# A nanobody against an ArsR/SmtB family transcription factor

The starting design is a 122-residue nanobody (VHH) that meets its target, an ArsR/SmtB family transcription factor from Micromonosporaceae, with all three CDR loops.

Target sequence: MSRLTSPAEAGPNAAARWDATDDTDAVRIASMCKALGDPVRLRMLTTMATRGQVCVCDLVNASDLSGPTISYHLKVLREAGLVNCQRRGTWVYYWLMPTAVDQLAQCLAAVSARRAR

Starting nanobody: QVQLQESGGGLVQAGGSLRLSCAVSGSLSSILLMDWYRQAPGKQRELVASLRSGGNTRYADSVKGRFTITRDNAKNTVYLQMNSLKPEDTAVYYCHAFNVYQGDDVEFTDYWGQGTQVTVSS

Co-folded model of the target and the binder:
């Protein structure tokens, strides 16, 4: 009795069986890439990196974006694990998660290192 | 937890003025900005004026110079002064508040009033 010859493994999900690390890592890296695939979110992350943390009030006051648009962008970044937030008094602060950013950078560096070798 | 109630709408002749009021019940500390939107029949709701927590204001091009948004903190009320009204300003006007926390939790919430009708006759 062999499970090694299952025909279902050659079907429409063949891409999921490529030479990749754990599927969980690929899902997480892809999620972070989707979150950074927008110029507004990239600028938010860069600003957090430069300042250490950013008050939501400053994001609202520095842009022409509506409150709902700002909240959408921040939600996308947080759900991807790229940022975290906290209420401090009457202010809400956001900061980048360095371990998540480092993980993404390591993935891209690994891809670059494997080319043409 | 936050409720918004608009008032001050009505029928006015072109060139006239109205002042809309938005009374806010509940805590204002979590509200980062207050806006007025409007929606004419068959059209999408559009931003008219925005008052941000730092006192900065923004206006739609179609109302700039004619409309003014202000706040009275003692009364927890936001106003929209509408001058030089045109028939194109006919719409339901909605008050909107953008909330950024609930208790200790960061939570973005949009609060909307039920709207007040403004009709500008020629």
């Amino acid at each position: 009795m062999s499970r090694l010859t299952s025909p279902a493994e050659a079907g429409p999900n063949a891409a999921a069986r490529w030479d990749a690390t754990d599927d969980t890592d690929a899902v997480r890296i892809a999620s972070m890439c989707k979150a950074l695939g927008d110029p507004v979110r990239l600028r938010m992350l860069t600003t957090m990196a430069t300042r250490g943390q950013v008050c939501v009030c400053d994001l609202v006051n520095a842009s022409d974006l509506s409150g709902p648009t700002i909240s959408y962008h921040l939600k996308v970044l947080r759900e991807a694990g790229l940022v975290n937030c906290q209420r401090r008094g009457t202010w809400v602060y956001y900061w980048l998660m360095p371990t998540a950013v480092d993980q993404l950078a390591q993935c891209l560096a690994a891809v670059s290192a494997r080319r043409a070798r | 937890q936050v409720q918004l109630q608009e008032s001050g709408g009505g029928l006015v002749q072109a060139g006239g003025s109205l002042r809309l009021s938005c009374a806010v019940s509940g805590s204002l500390s979590s509200i980062l900005l207050m806006d007025w939107y409007r929606q004419a029949p068959g059209k999408q709701r559009e931003l008219v004026a925005s008052l941000r927590s730092g006192g900065n204001t923004r206006y739609a091009d179609s109302v700039k110079g004619r409309f003014t948004i202000t706040r009275d903190n003692a009364k927890n009320t936001v106003y929209l002064q509408m001058n030089s009204l045109k028939p194109e300003d006919t719409a339901v006007y909605y008050c909107h508040a953008f909330n950024v926390y609930q208790g200790d939790d960061v939570e973005f919430t949009d609060y909307w009033g039920q709207g007040t009708q403004v009709t500008v006759s020629s």

Numbering runs sequentially along each chain rather than by an antibody scheme. In CDR1, Leu32 and Leu33 rest on the target's Val56–Val60 helix. In CDR2, Arg52 hydrogen-bonds to the target's backbone and Arg58 forms a salt bridge with target Asp64. CDR3 spans the target's Gly67–Leu74 helix and the strands carrying Arg87 and Val92.

All structures and binding effects here are computed estimates, untested by experiment. Each mutant is compared with the template, the best design up to that point.

## CDR3 and the target's strands

When glutamate is introduced in place of Tyr101, predicted binding holds steady. The tyrosine packs against target Arg87, Thr90 and Val92, whereas glutamate makes a backbone hydrogen bond to Arg87. Other CDR3 contacts slip, but CDR1 and CDR2 gain some, which may compensate. The template keeps tyrosine.

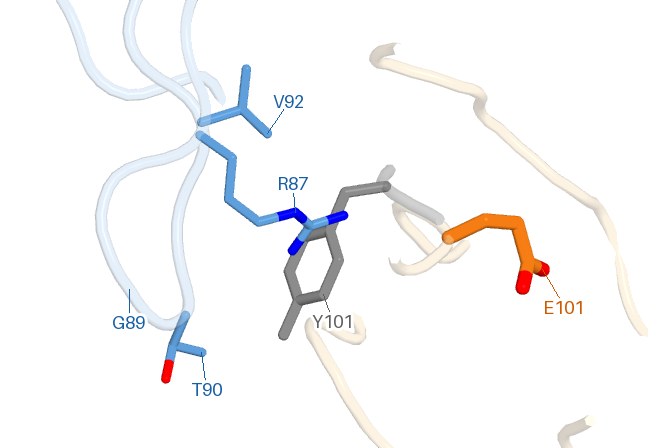
Glutamate in place of Tyr101 near target Arg87, Thr90 and Val92, with the old side chain gray, the new one orange and target residues blue. The close-ups each come from a single predicted structure, whose polar contacts are dashed; some don't hold up in repeat predictions, and the text doesn't count them.

For tryptophan in place of Tyr101, the forecast is about the same binding. The larger ring only grazes target Arg87, and the same new CDR1 and CDR2 contacts appear. Tyrosine's packing seems dispensable in this template, but the edit brings no advantage and is not kept.

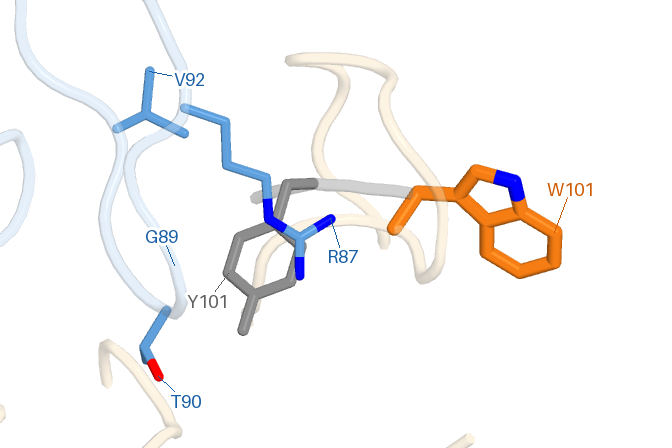
Tryptophan in place of Tyr101, with target Arg87, Thr90 and Val92.

With histidine in place of Tyr101, isoleucine in place of Asp104 and isoleucine in place of Phe108, predicted binding weakens sharply. The mutant has no reliable placement on the target. In the template, Phe108 lies against target Val56, Ser71, Leu74 and Tyr94, while Asp104 hardly reaches Arg87. Losing that well-surrounded ring is a plausible cause, though the edits cannot be separated.

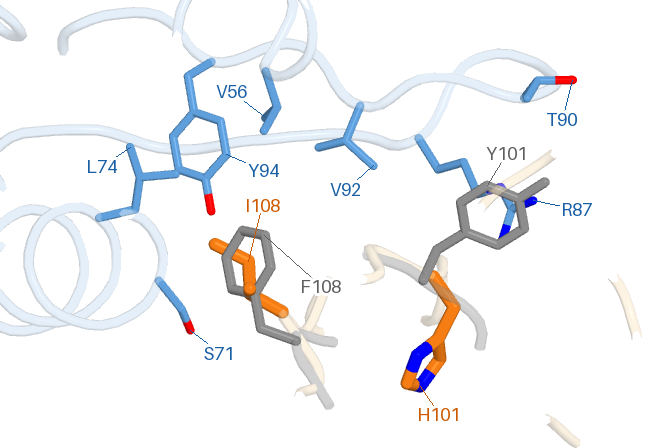
Isoleucine in place of Phe108 and histidine in place of Tyr101, with target residues including Val56, Leu74, Arg87 and Tyr94.

Calculations indicate that tryptophan in place of Asp104, glutamine in place of Val106 and methionine in place of Phe108 together strongly disfavor complex formation. Again the pose is uncertain. Val106 normally sits against target Cys85, Gln86 and Val92, so this mutant puts a polar group at one greasy contact and a flexible chain at another. No single edit can be blamed, and the starting design remains the template.

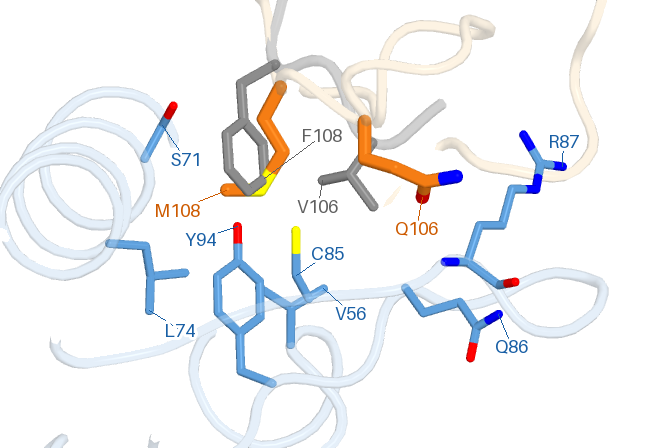
Methionine in place of Phe108 and glutamine in place of Val106, with target residues including Leu74, Cys85, Gln86 and Tyr94.

## CDR2 and the target's loops

When arginine goes in place of Ser53, predicted binding improves. Serine barely reaches target Cys57 and Asn61. Arginine extends to target Thr90, hydrogen-bonding to its side chain and backbone and packing against both it and Trp91. A long hydrogen-bond donor apparently bridges a gap that serine cannot. This mutant becomes the template.

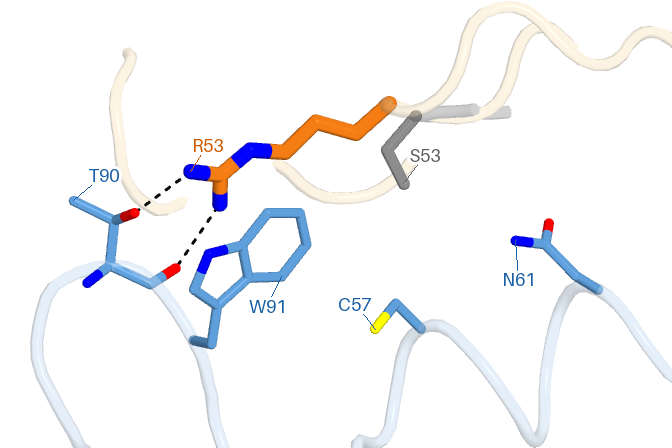
Arginine in place of Ser53, with target Cys57, Asn61, Thr90 and Trp91.

The mutant with arginine in place of Asn56 is expected to bind worse. Asparagine only brushes target Asn61, while arginine packs on it, hydrogen-bonds to the Ala62 backbone and forms a salt bridge with Asp64. Binder Asp110 loses touch with target Pro68, but the contacts do not clearly explain the decline. The edit is set aside.

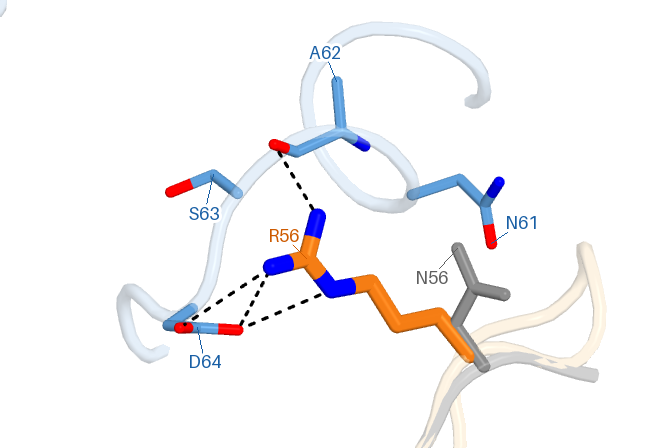
Arginine in place of Asn56, with the old binder laid onto the new pose beside target Asn61, Ala62, Ser63 and Asp64.

With lysine in place of Arg58, histidine in place of Gly103 and threonine in place of Asp110, modeled binding weakens greatly. Arg58 pairs with target Asp64 and hydrogen-bonds to the Asn61 and Ser63 backbone, whereas lysine merely packs on Asp64. In CDR3, position 103 loses its backbone bond to target Arg87, and position 110 loosens from Pro68. Binder Arg53 and Tyr101 also shed packing. The cost may be spread over several sites, and the template stands.

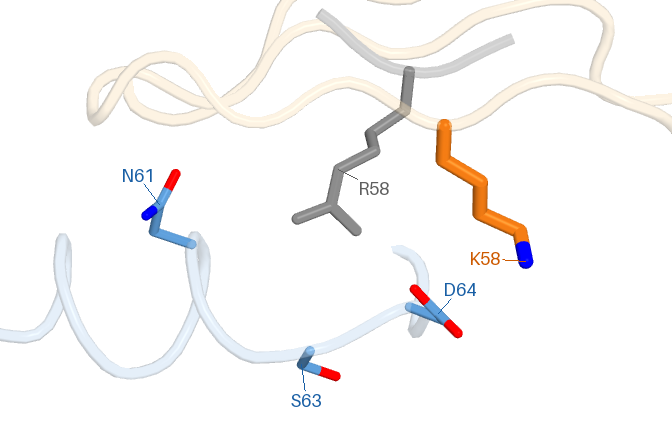
Lysine in place of Arg58, with target Asn61, Ser63 and Asp64.

## CDR1 and CDR3 across the strands and helices

Calculations indicate that tryptophan in place of Val106 strongly disfavors the complex, so valine stays. No dependable pose emerges. Valine's spot against target Cys85, Gln86 and Val92 probably has too little room for a double ring.

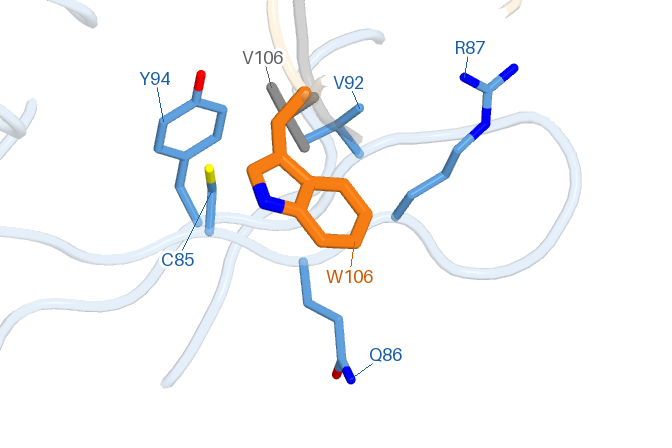
Tryptophan in place of Val106, with target Cys85, Gln86, Arg87, Val92 and Tyr94.

When histidine is introduced in place of Ser29 in CDR1, predicted binding holds steady. Both residues rest against target Thr90, so the ring appears to be accommodated without adding anything. Serine is retained.

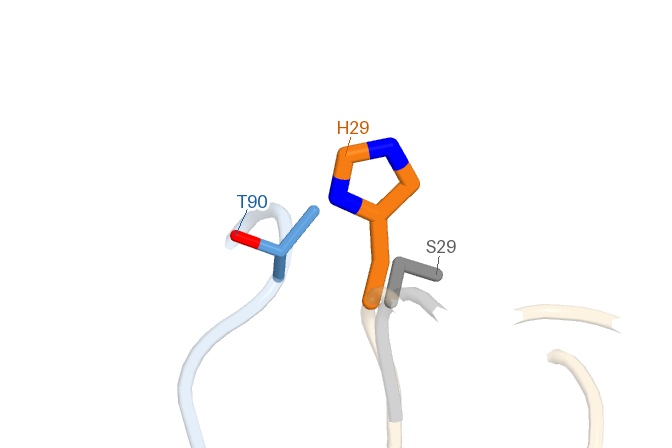
Histidine in place of Ser29, beside target Thr90.

For aspartate in place of Tyr101, the prediction is much weaker binding. Like glutamate earlier, it trades the ring's packing for a backbone bond to target Arg87, and binder Arg53 also stops packing on target Thr90. Charge alone is an unlikely explanation, since glutamate is tolerated in the starting design. The shorter side chain or the changed template may matter. Tyrosine stays.

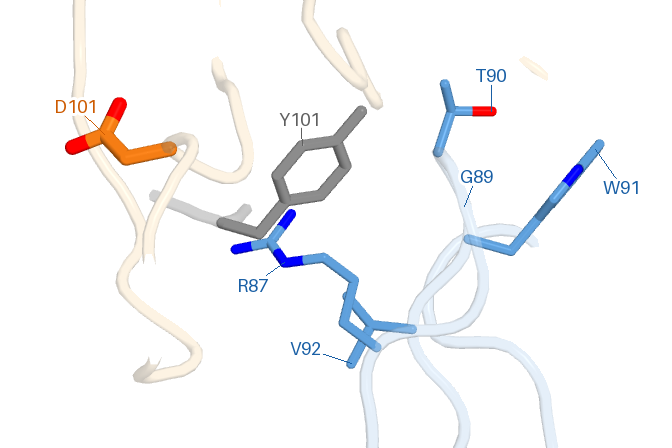
Aspartate in place of Tyr101, with target Arg87, Thr90, Trp91 and Val92.

With tyrosine in place of Asp110, predicted binding falls steeply, and the edit is dropped. Aspartate sits against target Pro68, but the mutant cannot be placed with confidence. A large ring may crowd this end of the target's helix.

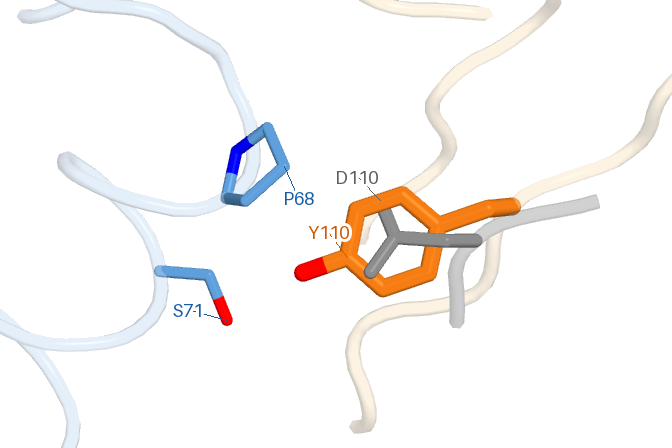
Tyrosine in place of Asp110, with target Pro68 and Ser71.

Calculations indicate that tyrosine in place of Phe98 heavily disfavors the complex, leaving the template unchanged. Phenylalanine lies on target Gly67, Pro68 and Ser71, and the mutant's pose is unresolved. The only addition is a hydroxyl, which suggests a close fit with no room or partner for a polar tip.

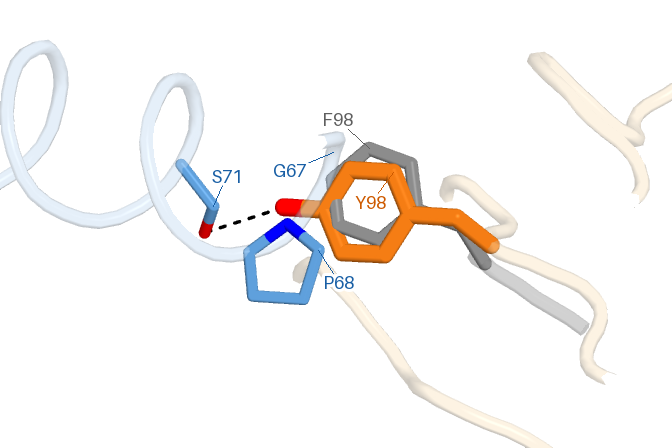
Tyrosine in place of Phe98, with target Gly67, Pro68 and Ser71.

When the template receives alanine in place of Ser29, glutamine in place of Arg58 and isoleucine in place of Val106, predicted binding declines sharply. Alanine still touches target Thr90. Neutral glutamine gives up the Asp64 salt bridge and the backbone hydrogen bonds. Isoleucine keeps valine's contacts and adds target Arg87, but binder Phe108 loses target Val56. Either lost polar bonding or crowding in CDR3 could be responsible, and none of the edits is kept.

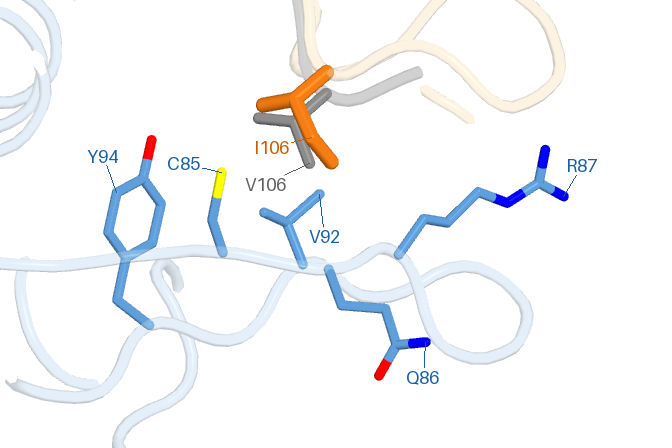
Isoleucine in place of Val106, with target Cys85, Gln86, Arg87, Val92 and Tyr94.

The mutant with threonine in place of Asp110, this time alone, is predicted to bind better. Threonine touches target Pro68 more lightly than aspartate does, so contacts do not explain the gain. Removing a charge beside a nonpolar proline may help. This mutant becomes the template, and it suggests that the earlier combination containing Thr110 suffers from its other edits.

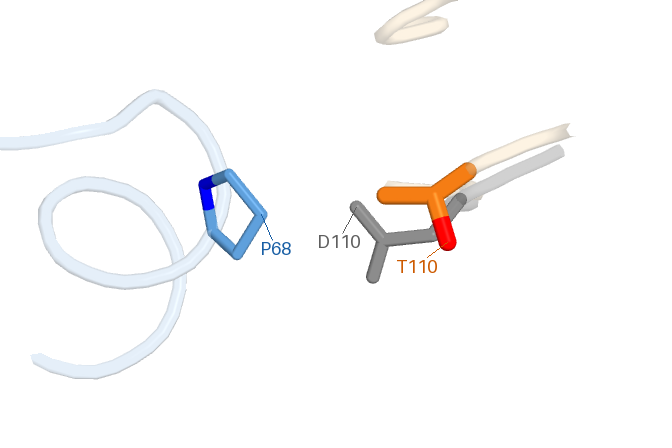
Threonine in place of Asp110, beside target Pro68.

## Around the target's Val56–Asp64 stretch

With tyrosine in place of Leu32, isoleucine in place of Leu33 and arginine in place of Asn56, predicted binding improves. Tyrosine keeps leucine's packing on target Val56 and Cys57 and adds hydrogen bonds to the Thr90 and Val92 backbone. Isoleucine stays on target Val60. Binder Arg56 engages target Asn61 and Ser63 and forms a salt bridge with Asp64, while binder Arg58 loses its backbone bonds. Arg56 alone is unfavorable in an earlier template, so the gain belongs only to the combination. All three edits are carried forward.

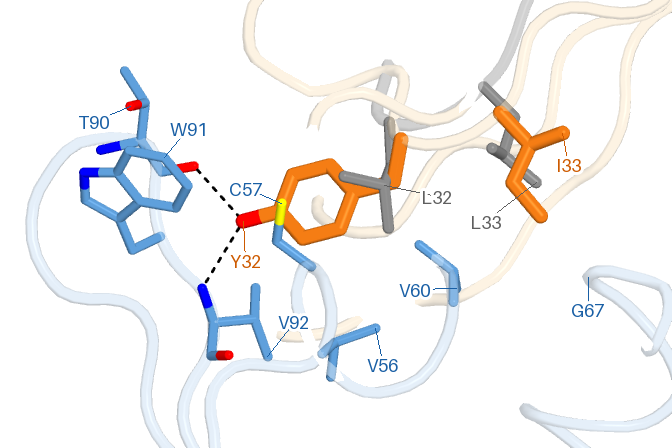
Tyrosine in place of Leu32 and isoleucine in place of Leu33, with target residues including Val56, Cys57, Val60, Thr90 and Val92.

Calculations indicate that phenylalanine in place of Tyr32, aspartate in place of Gly54 and phenylalanine in place of Tyr101 together strongly disfavor the complex. No trustworthy pose results. The mutant removes hydroxyls from both rings, likely costing Tyr32's bonds to the target's backbone, and adds a charge in CDR2 near target Cys57 and Asn61. The effects cannot be untangled, and the template is retained.

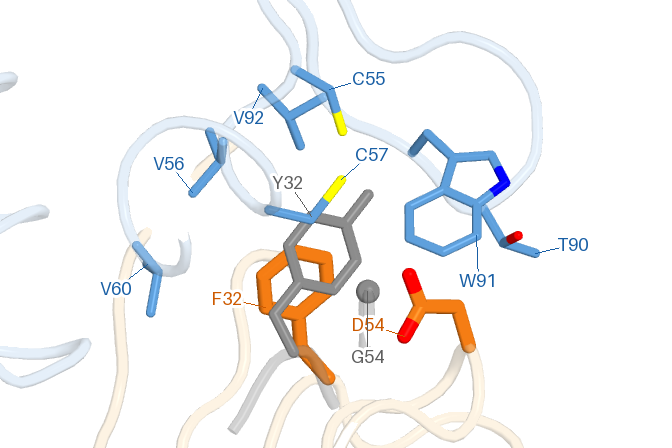
Phenylalanine in place of Tyr32 and aspartate in place of Gly54, with target residues including Val56, Cys57, Thr90 and Val92.

When asparagine in place of Arg52, asparagine in place of Arg56 and isoleucine in place of Phe108 are introduced, predicted binding drops steeply. The mutant's position is uncertain. It gives up the long arginines that bond along the target's Val60–Leu65 stretch, as well as the ring against target Leu74 and Tyr94. Any of these losses could contribute, and the edits are discarded.

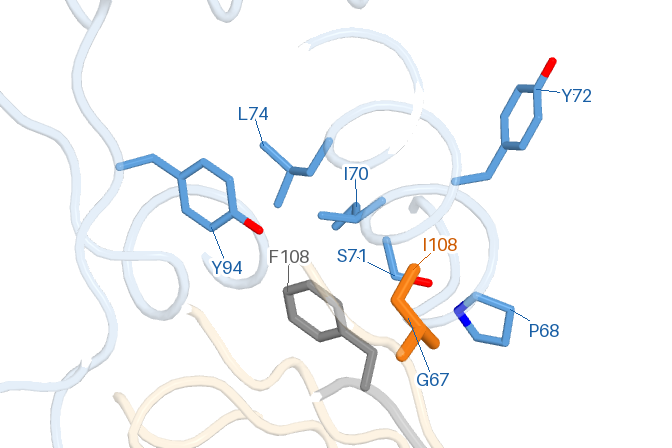
Isoleucine in place of Phe108, with the mutant laid onto the earlier design's pose near target Ser71, Leu74 and Tyr94.

## The complete interface

The best design overall carries Tyr32, Ile33, Arg53, Arg56 and Thr110. It has a confidently modeled interface and is predicted to bind far better than the starting design.

Final nanobody: QVQLQESGGGLVQAGGSLRLSCAVSGSLSSIYIMDWYRQAPGKQRELVASLRRGGRTRYADSVKGRFTITRDNAKNTVYLQMNSLKPEDTAVYYCHAFNVYQGDDVEFTTYWGQGTQVTVSS

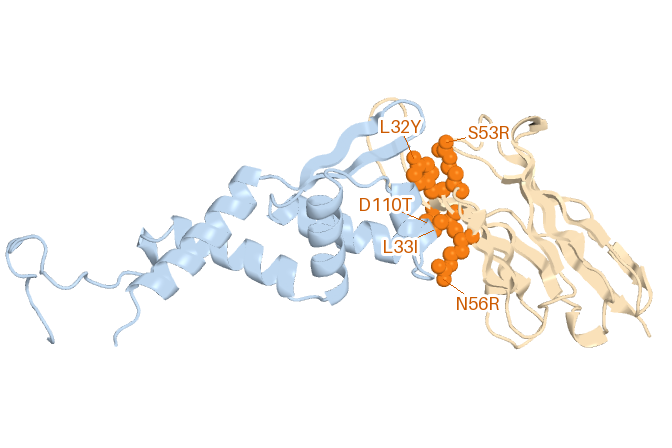
The whole final complex, with the target pale blue, the binder pale orange and side chains that differ from the start as orange spheres.

## What the target wants

The predictions favor nonpolar CDR3 side chains of the right size: phenylalanine at 98 against target Gly67, Pro68 and Ser71, valine at 106 on the strands, and phenylalanine at 108 against target Leu74 and Tyr94. The case for Phe108 rests on combined edits. Position 110 does best with small, neutral threonine.

The target's exposed backbone appears to suit long hydrogen-bond donors. Binder Arg53, reaching target Thr90, has direct support. Binder Arg52 and Arg58 serve the target's Val60–Leu65 stretch, though neither is tested alone. Tyr32, Ile33 and Arg56 are favored as a set.

Binder position 29 accepts histidine, and 101 accepts glutamate or tryptophan in the starting design. The predictions argue against tyrosine at 98 or 110, tryptophan at 106, aspartate at 101, and assuming that an extra salt bridge will help by itself.